Designing a minibinder against vacuolar protein sorting-associated protein 28 homolog

The target is vacuolar protein sorting-associated protein 28 homolog, from Protostomia.

Target sequence: MCKYKMDCPAALERIKEGRPITIKDDKMNISKSIADFVSLSITVMDKLRMDMHAVDQIYPDLKELYEIMSRLSILPSDFEGRDKVKCWIDKLDGMTASDVLSESESRQLVFDIESSYNAFDRVLHTSS

Starting binder sequence: SSDDDDDFKKILKKFIIKKLKKFKKKYIKGYKKFKKAGNIKKLEKLFKRFFRVMKKFMKFLINL

The two are predicted to dock like this:
Amino acid sequence: MCKYKMDCPAALERIKEGRPITIKDDKMNISKSIADFVSLSITVMDKLRMDMHAVDQIYPDLKELYEIMSRLSILPSDFEGRDKVKCWIDKLDGMTASDVLSESESRQLVFDIESSYNAFDRVLHTSS
Amino acid sequence: SSDDDDDFKKILKKFIIKKLKKFKKKYIKGYKKFKKAGNIKKLEKLFKRFFRVMKKFMKFLINL
């Protein structure tokens, strides 16, 4: 009652911008983003373990992971998994699409994605 | 709140199951293709990928 009638400026901005956001919509959006992150993390690690180390095969996935994490409101602003992925994006920005990660780079990337995934999993389980 | 957490986990499980079904469908499609072509090397790689990916999805679901 008071939320909608008192209306903070933020509530008016949401109506102005299109549609009201509900608690169910928030749960749906967050849950979908978590599933996207989990699925992509698993499949990127699998790509790297199967020697698919070409920059053009990995770089789009890293960009998507970073984007997903940037919109996941449950993550702290200093989430280390996001920073690790950003560092790899910056490194790959300096390479060409046909370049291939070295064996040591691929192992480090798998380790960093797994660490990001495990850190994310911990955030998810400690929020309850 | 804790009530929101229960609903949240149910919704999340549904999305994860959707991802798992998509992956399984993709696996079956690849299996049929490589079996028809007689490509044993690619079938072995596909089995390794499927098993590894499925284990991680199932581990996430069990721990959720």
């Amino acid at each position: 009652m008071c939320k909608y009638k008192m209306d903070c400026p933020a509530a008016l901005e949401r109506i102005k911008e299109g549609r009201p956001i509900t608690i169910k919509d928030d749960k749906m959006n967050i849950s979908k983003s978590i599933a996207d992150f989990v699925s992509l993390s698993i499949t990127v690690m699998d790509k790297l373990r199967m020697d698919m180390h070409a920059v053009d095969q990995i770089y789009p996935d890293l960009k998507e992971l970073y984007e997903i994490m940037s919109r996941l409101s449950i993550l702290p602003s200093d989430f280390e998994g996001r920073d690790k992925v950003k560092c790899w994006i910056d490194k790959l920005d300096g390479m060409t699409a046909s370049d291939v990660l070295s064996e040591s780079e691929s192992r480090q990337l798998v380790f960093d994605i797994e660490s990001s995934y495990n850190a994310f999993d911990r955030v998810l389980h400690t929020s309850s | 709140s804790s009530d929101d957490d229960d609903d949240f986990k149910k919704i999340l499980k549904k999305f994860i199951i959707k991802k798992l079904k998509k992956f399984k469908k993709k696996y079956i499609k690849g299996y049929k293709k490589f079996k028809k072509a007689g490509n044993i090397k690619k079938l072995e790689k596909l089995f390794k990928r499927f098993f590894r990916v499925m284990k991680k999805f199932m581990k996430f679901l069990i721990n959720l």

All structures and outcomes here are computational predictions, and none is measured in an experiment.

The first variant combines K9L, F15V and V53Y, and it ranks far worse than the starting design, which remains the reference, the best design so far. In the binder's first helix, F15 lies against target M28, S31, K32 and A35, while K9 has no stable contact. In the second, V53 meets target I42 and D46. The model cannot place the variant reliably. Valine may leave a gap where the ring was, or tyrosine may crowd its site.

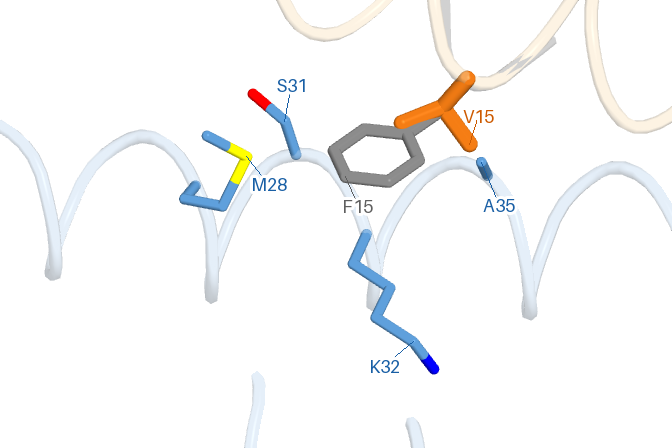
F15V overlaid on the earlier pose near target M28, S31, K32 and A35, with the old side chain gray, the new one orange and target residues blue. Dashes in these pictures mark polar contacts in a single prediction; the text counts only contacts that most of the models share.

With D5R, I16V and K56L, predicted affinity is about level, and the reference stays. Binder position 5 still touches target S128, while the shorter V16 keeps target A35 but loses V38. L56 holds target I42 but gives up the lysine's contact with M45 and its salt bridge to E114. The binder also shifts, so these contacts appear dispensable, at least in this combination.

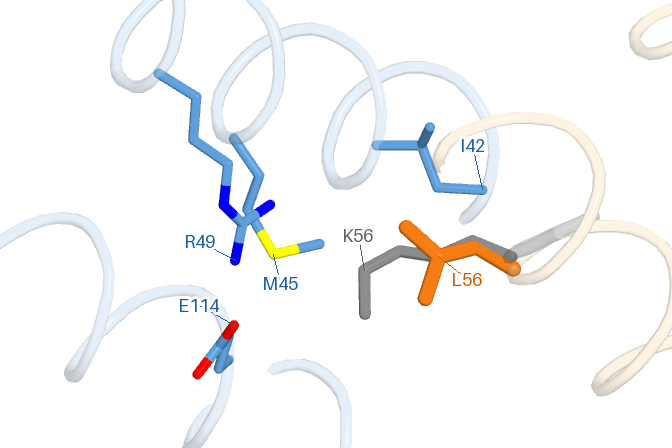
K56L with target I42, M45, R49 and E114.

Together, L12P, F57L and F60Y give a large predicted loss and are dropped. Binder L12 normally rests on target S31, I34 and A35, F57 on S39 and I42, and F60 on V38 and L124. No reliable pose emerges. Proline within a helix removes a backbone hydrogen bond, making it a natural suspect, but both aromatic contacts change too.

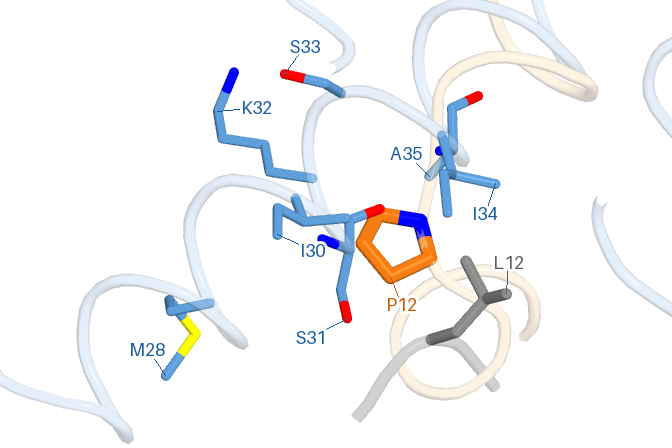
L12P overlaid on the earlier pose near target S31, I34 and A35.

The set D4E, D7W and I11L ranks about the same and is not kept. Binder E4 preserves the salt bridge to target K27, while W7 trades its bridge for packing against target K24 and K27. L11 retains target M28 and S31 but loses K27. This end of the first helix seems to accept different chemistries.

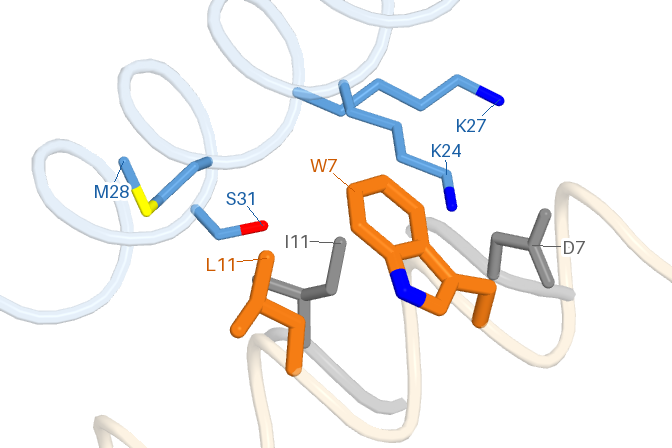
I11L and D7W with target K24, K27, M28 and S31.

A variant carrying L12W, K45L and R49Y is far less likely to bind, by the model, and is set aside without a dependable pose. In the reference, binder K45 and R49 both touch target M50, and that arginine pairs with target D46. Tyrosine cannot supply the charge, and tryptophan may be too bulky for the spot L12 occupies.

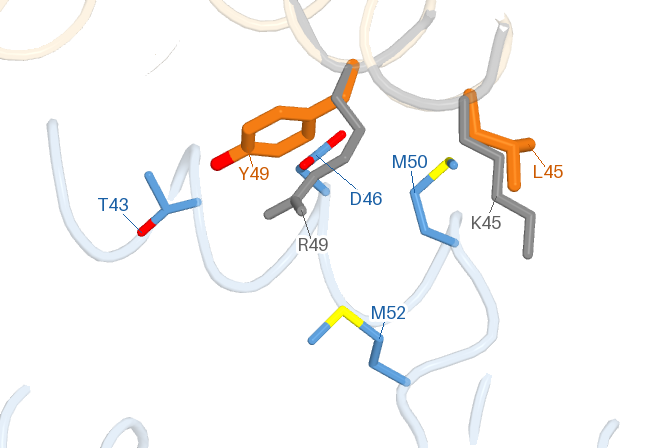
R49Y and K45L overlaid on the earlier pose near target D46 and M50.

Predicted affinity falls sharply with I16W and K56V, so neither is retained. The model finds no convincing arrangement. Binder I16 lies against target A35 and V38, where a large indole may not fit. Valine at 56 cannot pair with target E114, but an earlier variant lost that bridge at no net cost, so suspicion leans toward the tryptophan.

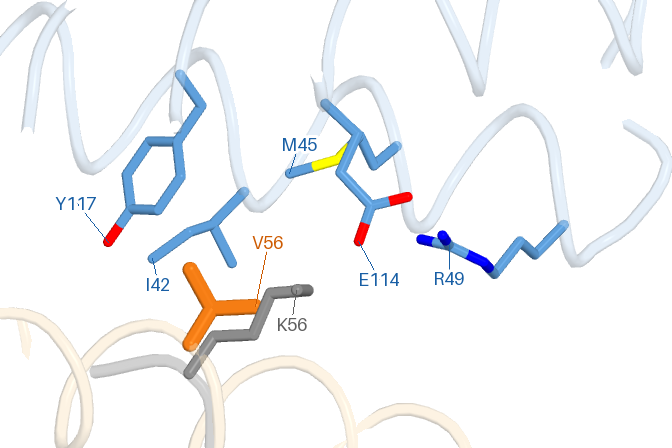
K56V overlaid on the earlier pose near target I42, M45 and E114.

K10R with R52W brings a predicted gain, and this variant becomes the reference. Binder position 10 has no lasting contact before or after. Binder R52 had formed a salt bridge with target D46 and touched target R49; W52 lies against target M45, D46 and R49. The broad ring plausibly covers more surface and removes a positive charge beside the target's arginine. It is the likelier contributor, though it is not tested alone.

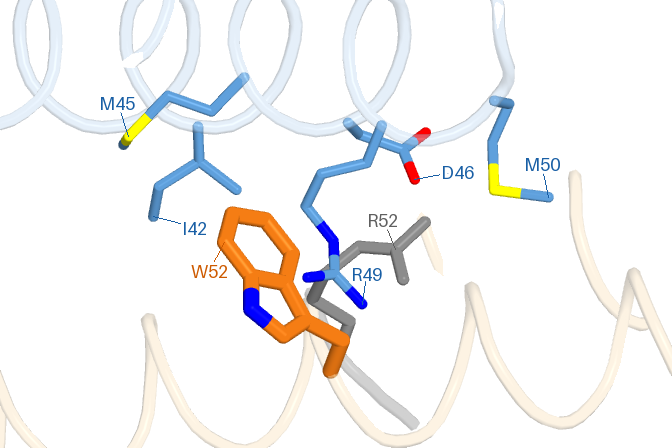
R52W with target M45, D46 and R49.

The combination of L20I, K45T and K56L is computed to be unfavorable and is discarded. The binder moves, and its I20 gains contact with target A35. However, T45 loses target M50, and L56 loses both I42 and E114. Since K56L also appeared in a neutral variant, its effect may depend on the accompanying replacements.

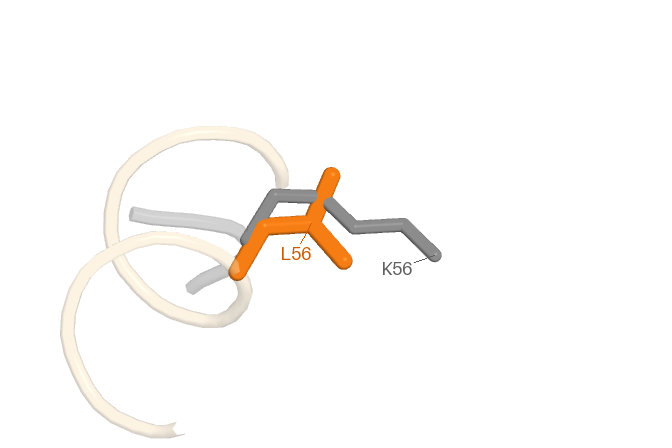
K56L with the old binder overlaid on the new pose and no target residue close enough to draw.

Pairing R49E with L64K ranks far worse, leaving the reference in place and the variant's position uncertain. Binder L64, at the chain's end, only grazes target L124. Binder R49 forms a salt bridge with target D46, so glutamate would set one negative charge against another. That repulsion is the more plausible cause.

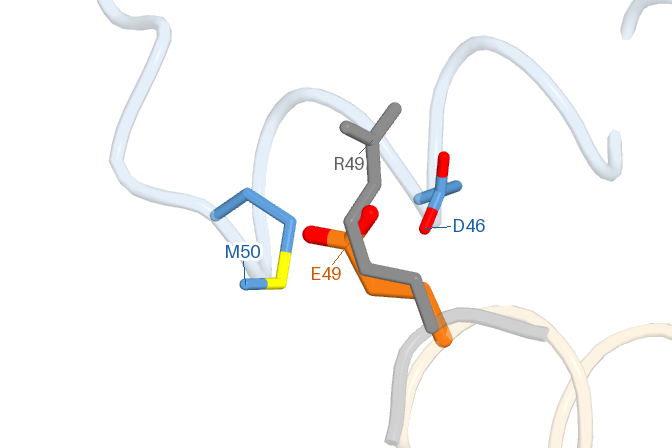
R49E overlaid on the earlier pose near target D46 and M50.

For D5Q, K45R and F60Y, predicted affinity falls, and the variant is not adopted. Binder Q5 brushes target S128 as the aspartate did, and R45 keeps target M50. The visible difference is at binder position 60, where tyrosine retains target V38 but loses L124. Its added hydroxyl may suit this nonpolar patch poorly.

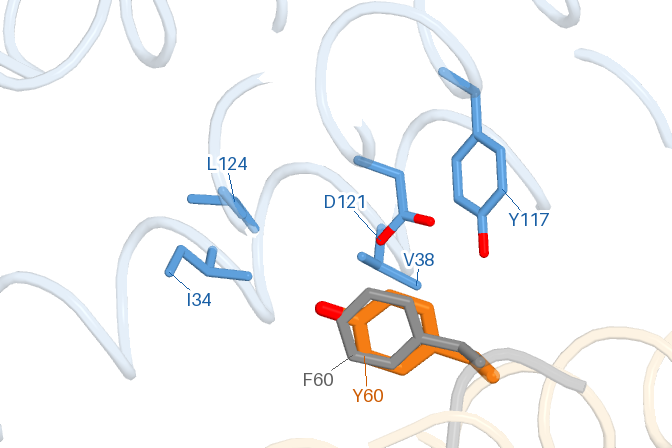
F60Y with target V38, L124 and their neighbors.

D5E and L12F together produce a predicted loss and are left behind. Binder position 5 gives up only a faint contact with target S128, but F12 loses the leucine's hold on target S31, I34 and A35. The binder shifts, its V53 leaving target I42 and D46 and its F60 leaving L124. A ring at 12 may be too large to let the helices settle.

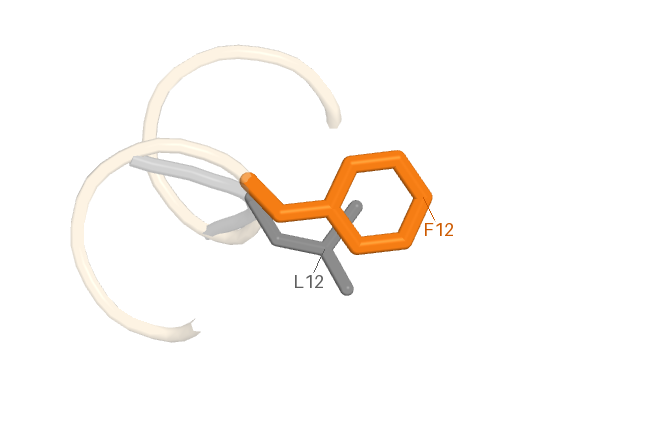
L12F with the old binder overlaid on the new pose and no target residue close enough to draw.

The variant with I16Y, R49W and F57E is computed to be strongly unfavorable and goes no further. It cannot be placed with confidence, and each replacement offers a possible reason. Tyrosine adds bulk beside target A35 and V38, tryptophan removes a salt bridge to target D46, and glutamate puts charge where binder F57 covered target S39 and I42.

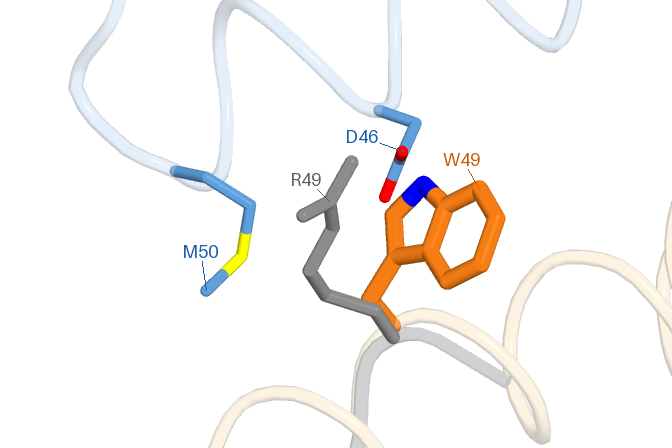
R49W overlaid on the earlier pose near target D46 and M50.

With F47I, V53K and N63G, predicted affinity rises, and this variant takes over as the reference. Binder position 47 makes no stable contact either way, and G63 keeps the hydrogen bond to target H125, which uses the backbone. Binder K53 preserves the valine's contacts with target I42 and D46 and adds a salt bridge to D46. Lysine offers a nonpolar stem and a charged tip, a match that may explain the gain, although the replacements are not separated.

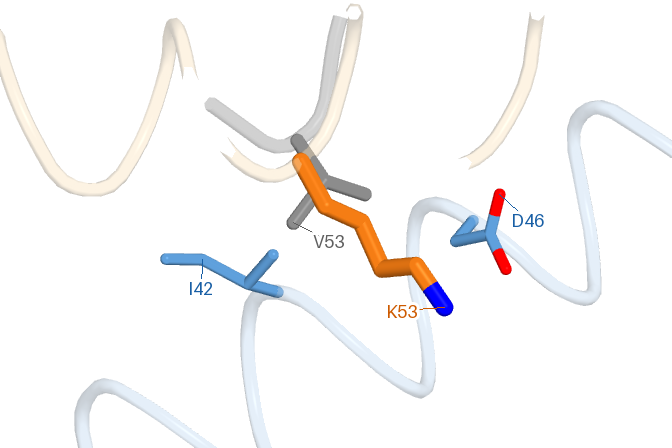
V53K with target I42 and D46.

D7E, I17L and K55R leave predicted affinity essentially unchanged and are not carried forward. Binder positions 17 and 55 have no persistent target contact before or after. E7 only skims target K27, where the aspartate formed a salt bridge, which again suggests that this bridge matters little.

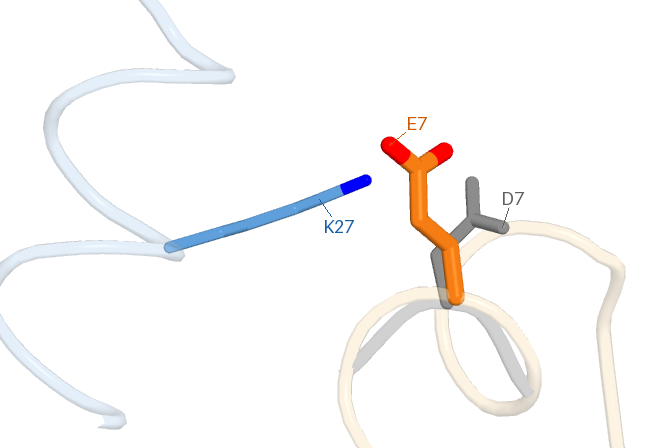
D7E with target K27.

A variant with D5R and M58S ranks level with the reference, which stands. Binder R5 makes fuller contact with target S128 than the aspartate did, and position 58 stays clear of the target. Added contact at this edge brings no evident benefit.

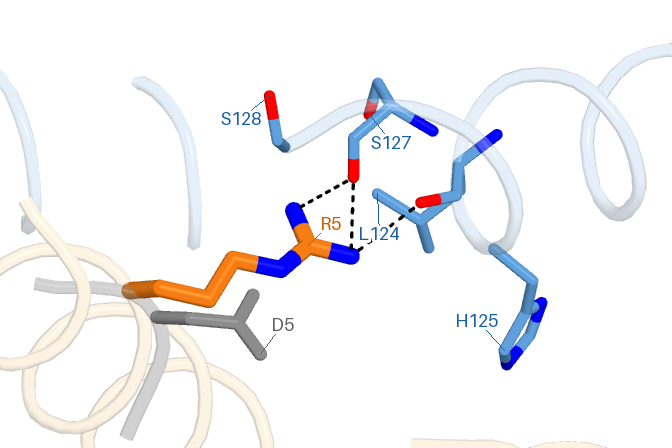
D5R with target S128 and nearby L124, H125 and S127.

Combining F8H, F15W and K19N causes a large predicted loss, and the variant is dropped. The binder shifts, and its H8 exchanges packing against target I30 and I34 for a hydrogen bond to S31. W15 keeps target S31 and K32 but loses M28. N19 hydrogen-bonds to target S39 but surrenders the lysine's contact with A35 and salt bridge to D36. The new hydrogen bonds apparently cannot make up for the lost packing and charge pairing.

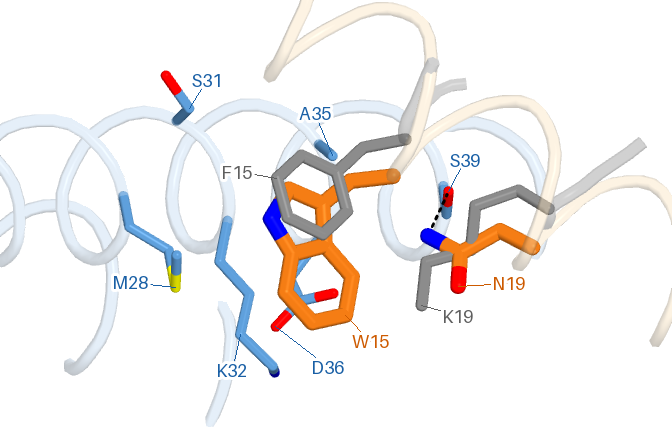
F15W and K19N with target M28, S31, K32, A35, D36 and S39.

D7E paired with K56V makes no real predicted difference, so the reference holds. Here binder E7 keeps the salt bridge to target K27, and V56 adds target Y117 to the existing I42 contact. Elsewhere, binder F23 reaches target S39 and I42, while L12 loses A35. Valine can evidently be tolerated at 56, strengthening the suspicion that I16W caused the earlier loss.

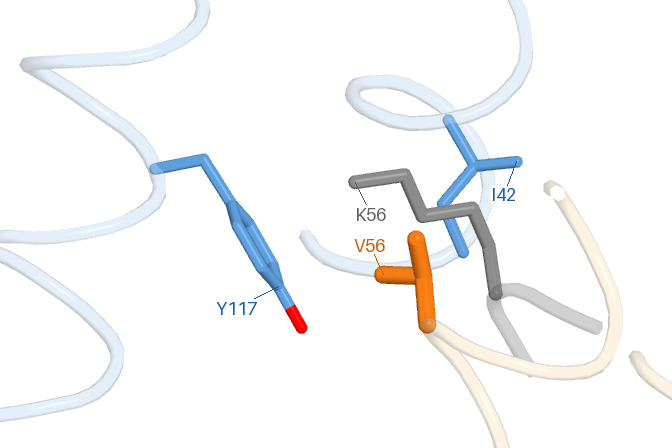
K56V with target I42 and Y117.

With L12W and K19W, the binder is much less likely to bind, by the model, and both are rejected. No trustworthy pose results. Binder position 19 can no longer form its salt bridge with target D36, and an indole must fit where L12 met target S31, I34 and A35. Every variant that replaces L12 ranks worse, consistent with a closely fitted site, though none changes it alone.

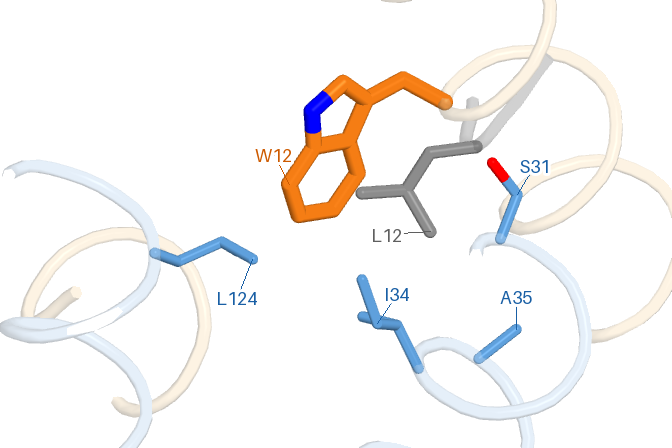
L12W overlaid on the earlier pose near target S31, I34 and A35.

The set D4I, K19Q and F57V ranks worse and is not kept. Binder I4 loses the salt bridge to target K27. Q19 hydrogen-bonds to target D36 and S39 but lacks the charge for a salt bridge. V57 only just reaches target I42, whereas phenylalanine covered V38, S39 and I42. Binder F23 gains contact with target S39 and I42, seemingly too little to compensate.

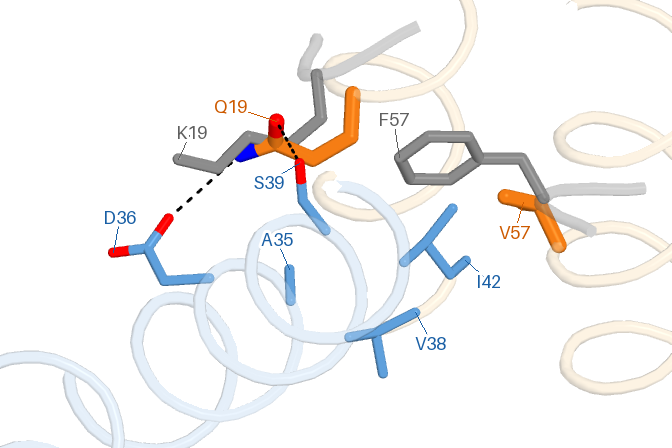
K19Q and F57V with target A35, D36, V38, S39 and I42.

The best design overall carries K10R, F47I, R52W, V53K and N63G, and it ranks far better than the start, with a confidently predicted interface.

Final binder sequence: SSDDDDDFKRILKKFIIKKLKKFKKKYIKGYKKFKKAGNIKKLEKLIKRFFWKMKKFMKFLIGL

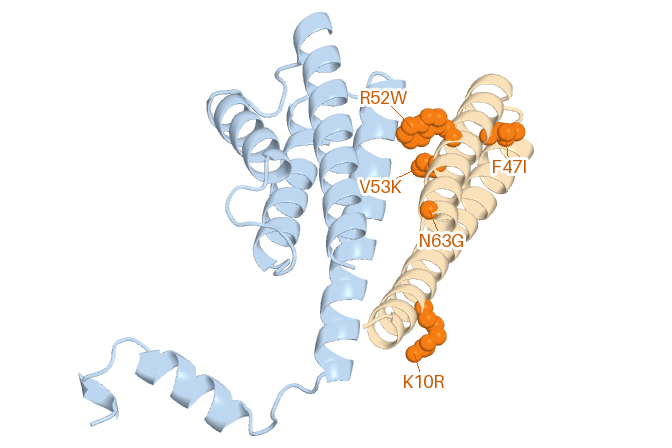
The final complex, with the target pale blue, the binder pale orange and side chains that differ from the start as orange spheres.

The predictions favor a binder that covers the target helix from M28 to M50 with well-fitted nonpolar side chains and complements its acidic residues. On the binder's first helix, that means F8 against target I30 and I34, leucine at 12 against S31, I34 and A35, F15 against M28 and K32, and a modest aliphatic residue at 16 by A35. On the second, it means tryptophan at 52 over target M45, D46 and R49, with F57 and F60 covering V38, I42 and L124. Positive charge is favored at binder position 19, facing target D36, and at 49 and 53, facing D46.

Binder positions 4, 5, 7, 11 and 56 accept some variation. Since replacements always come in groups, each preference remains an inference. The predictions argue against proline at 12, aromatic bulk at 12 or 16, smaller or more polar substitutes for the interface phenylalanines, and removing or reversing the positive charges that face target D36 and D46.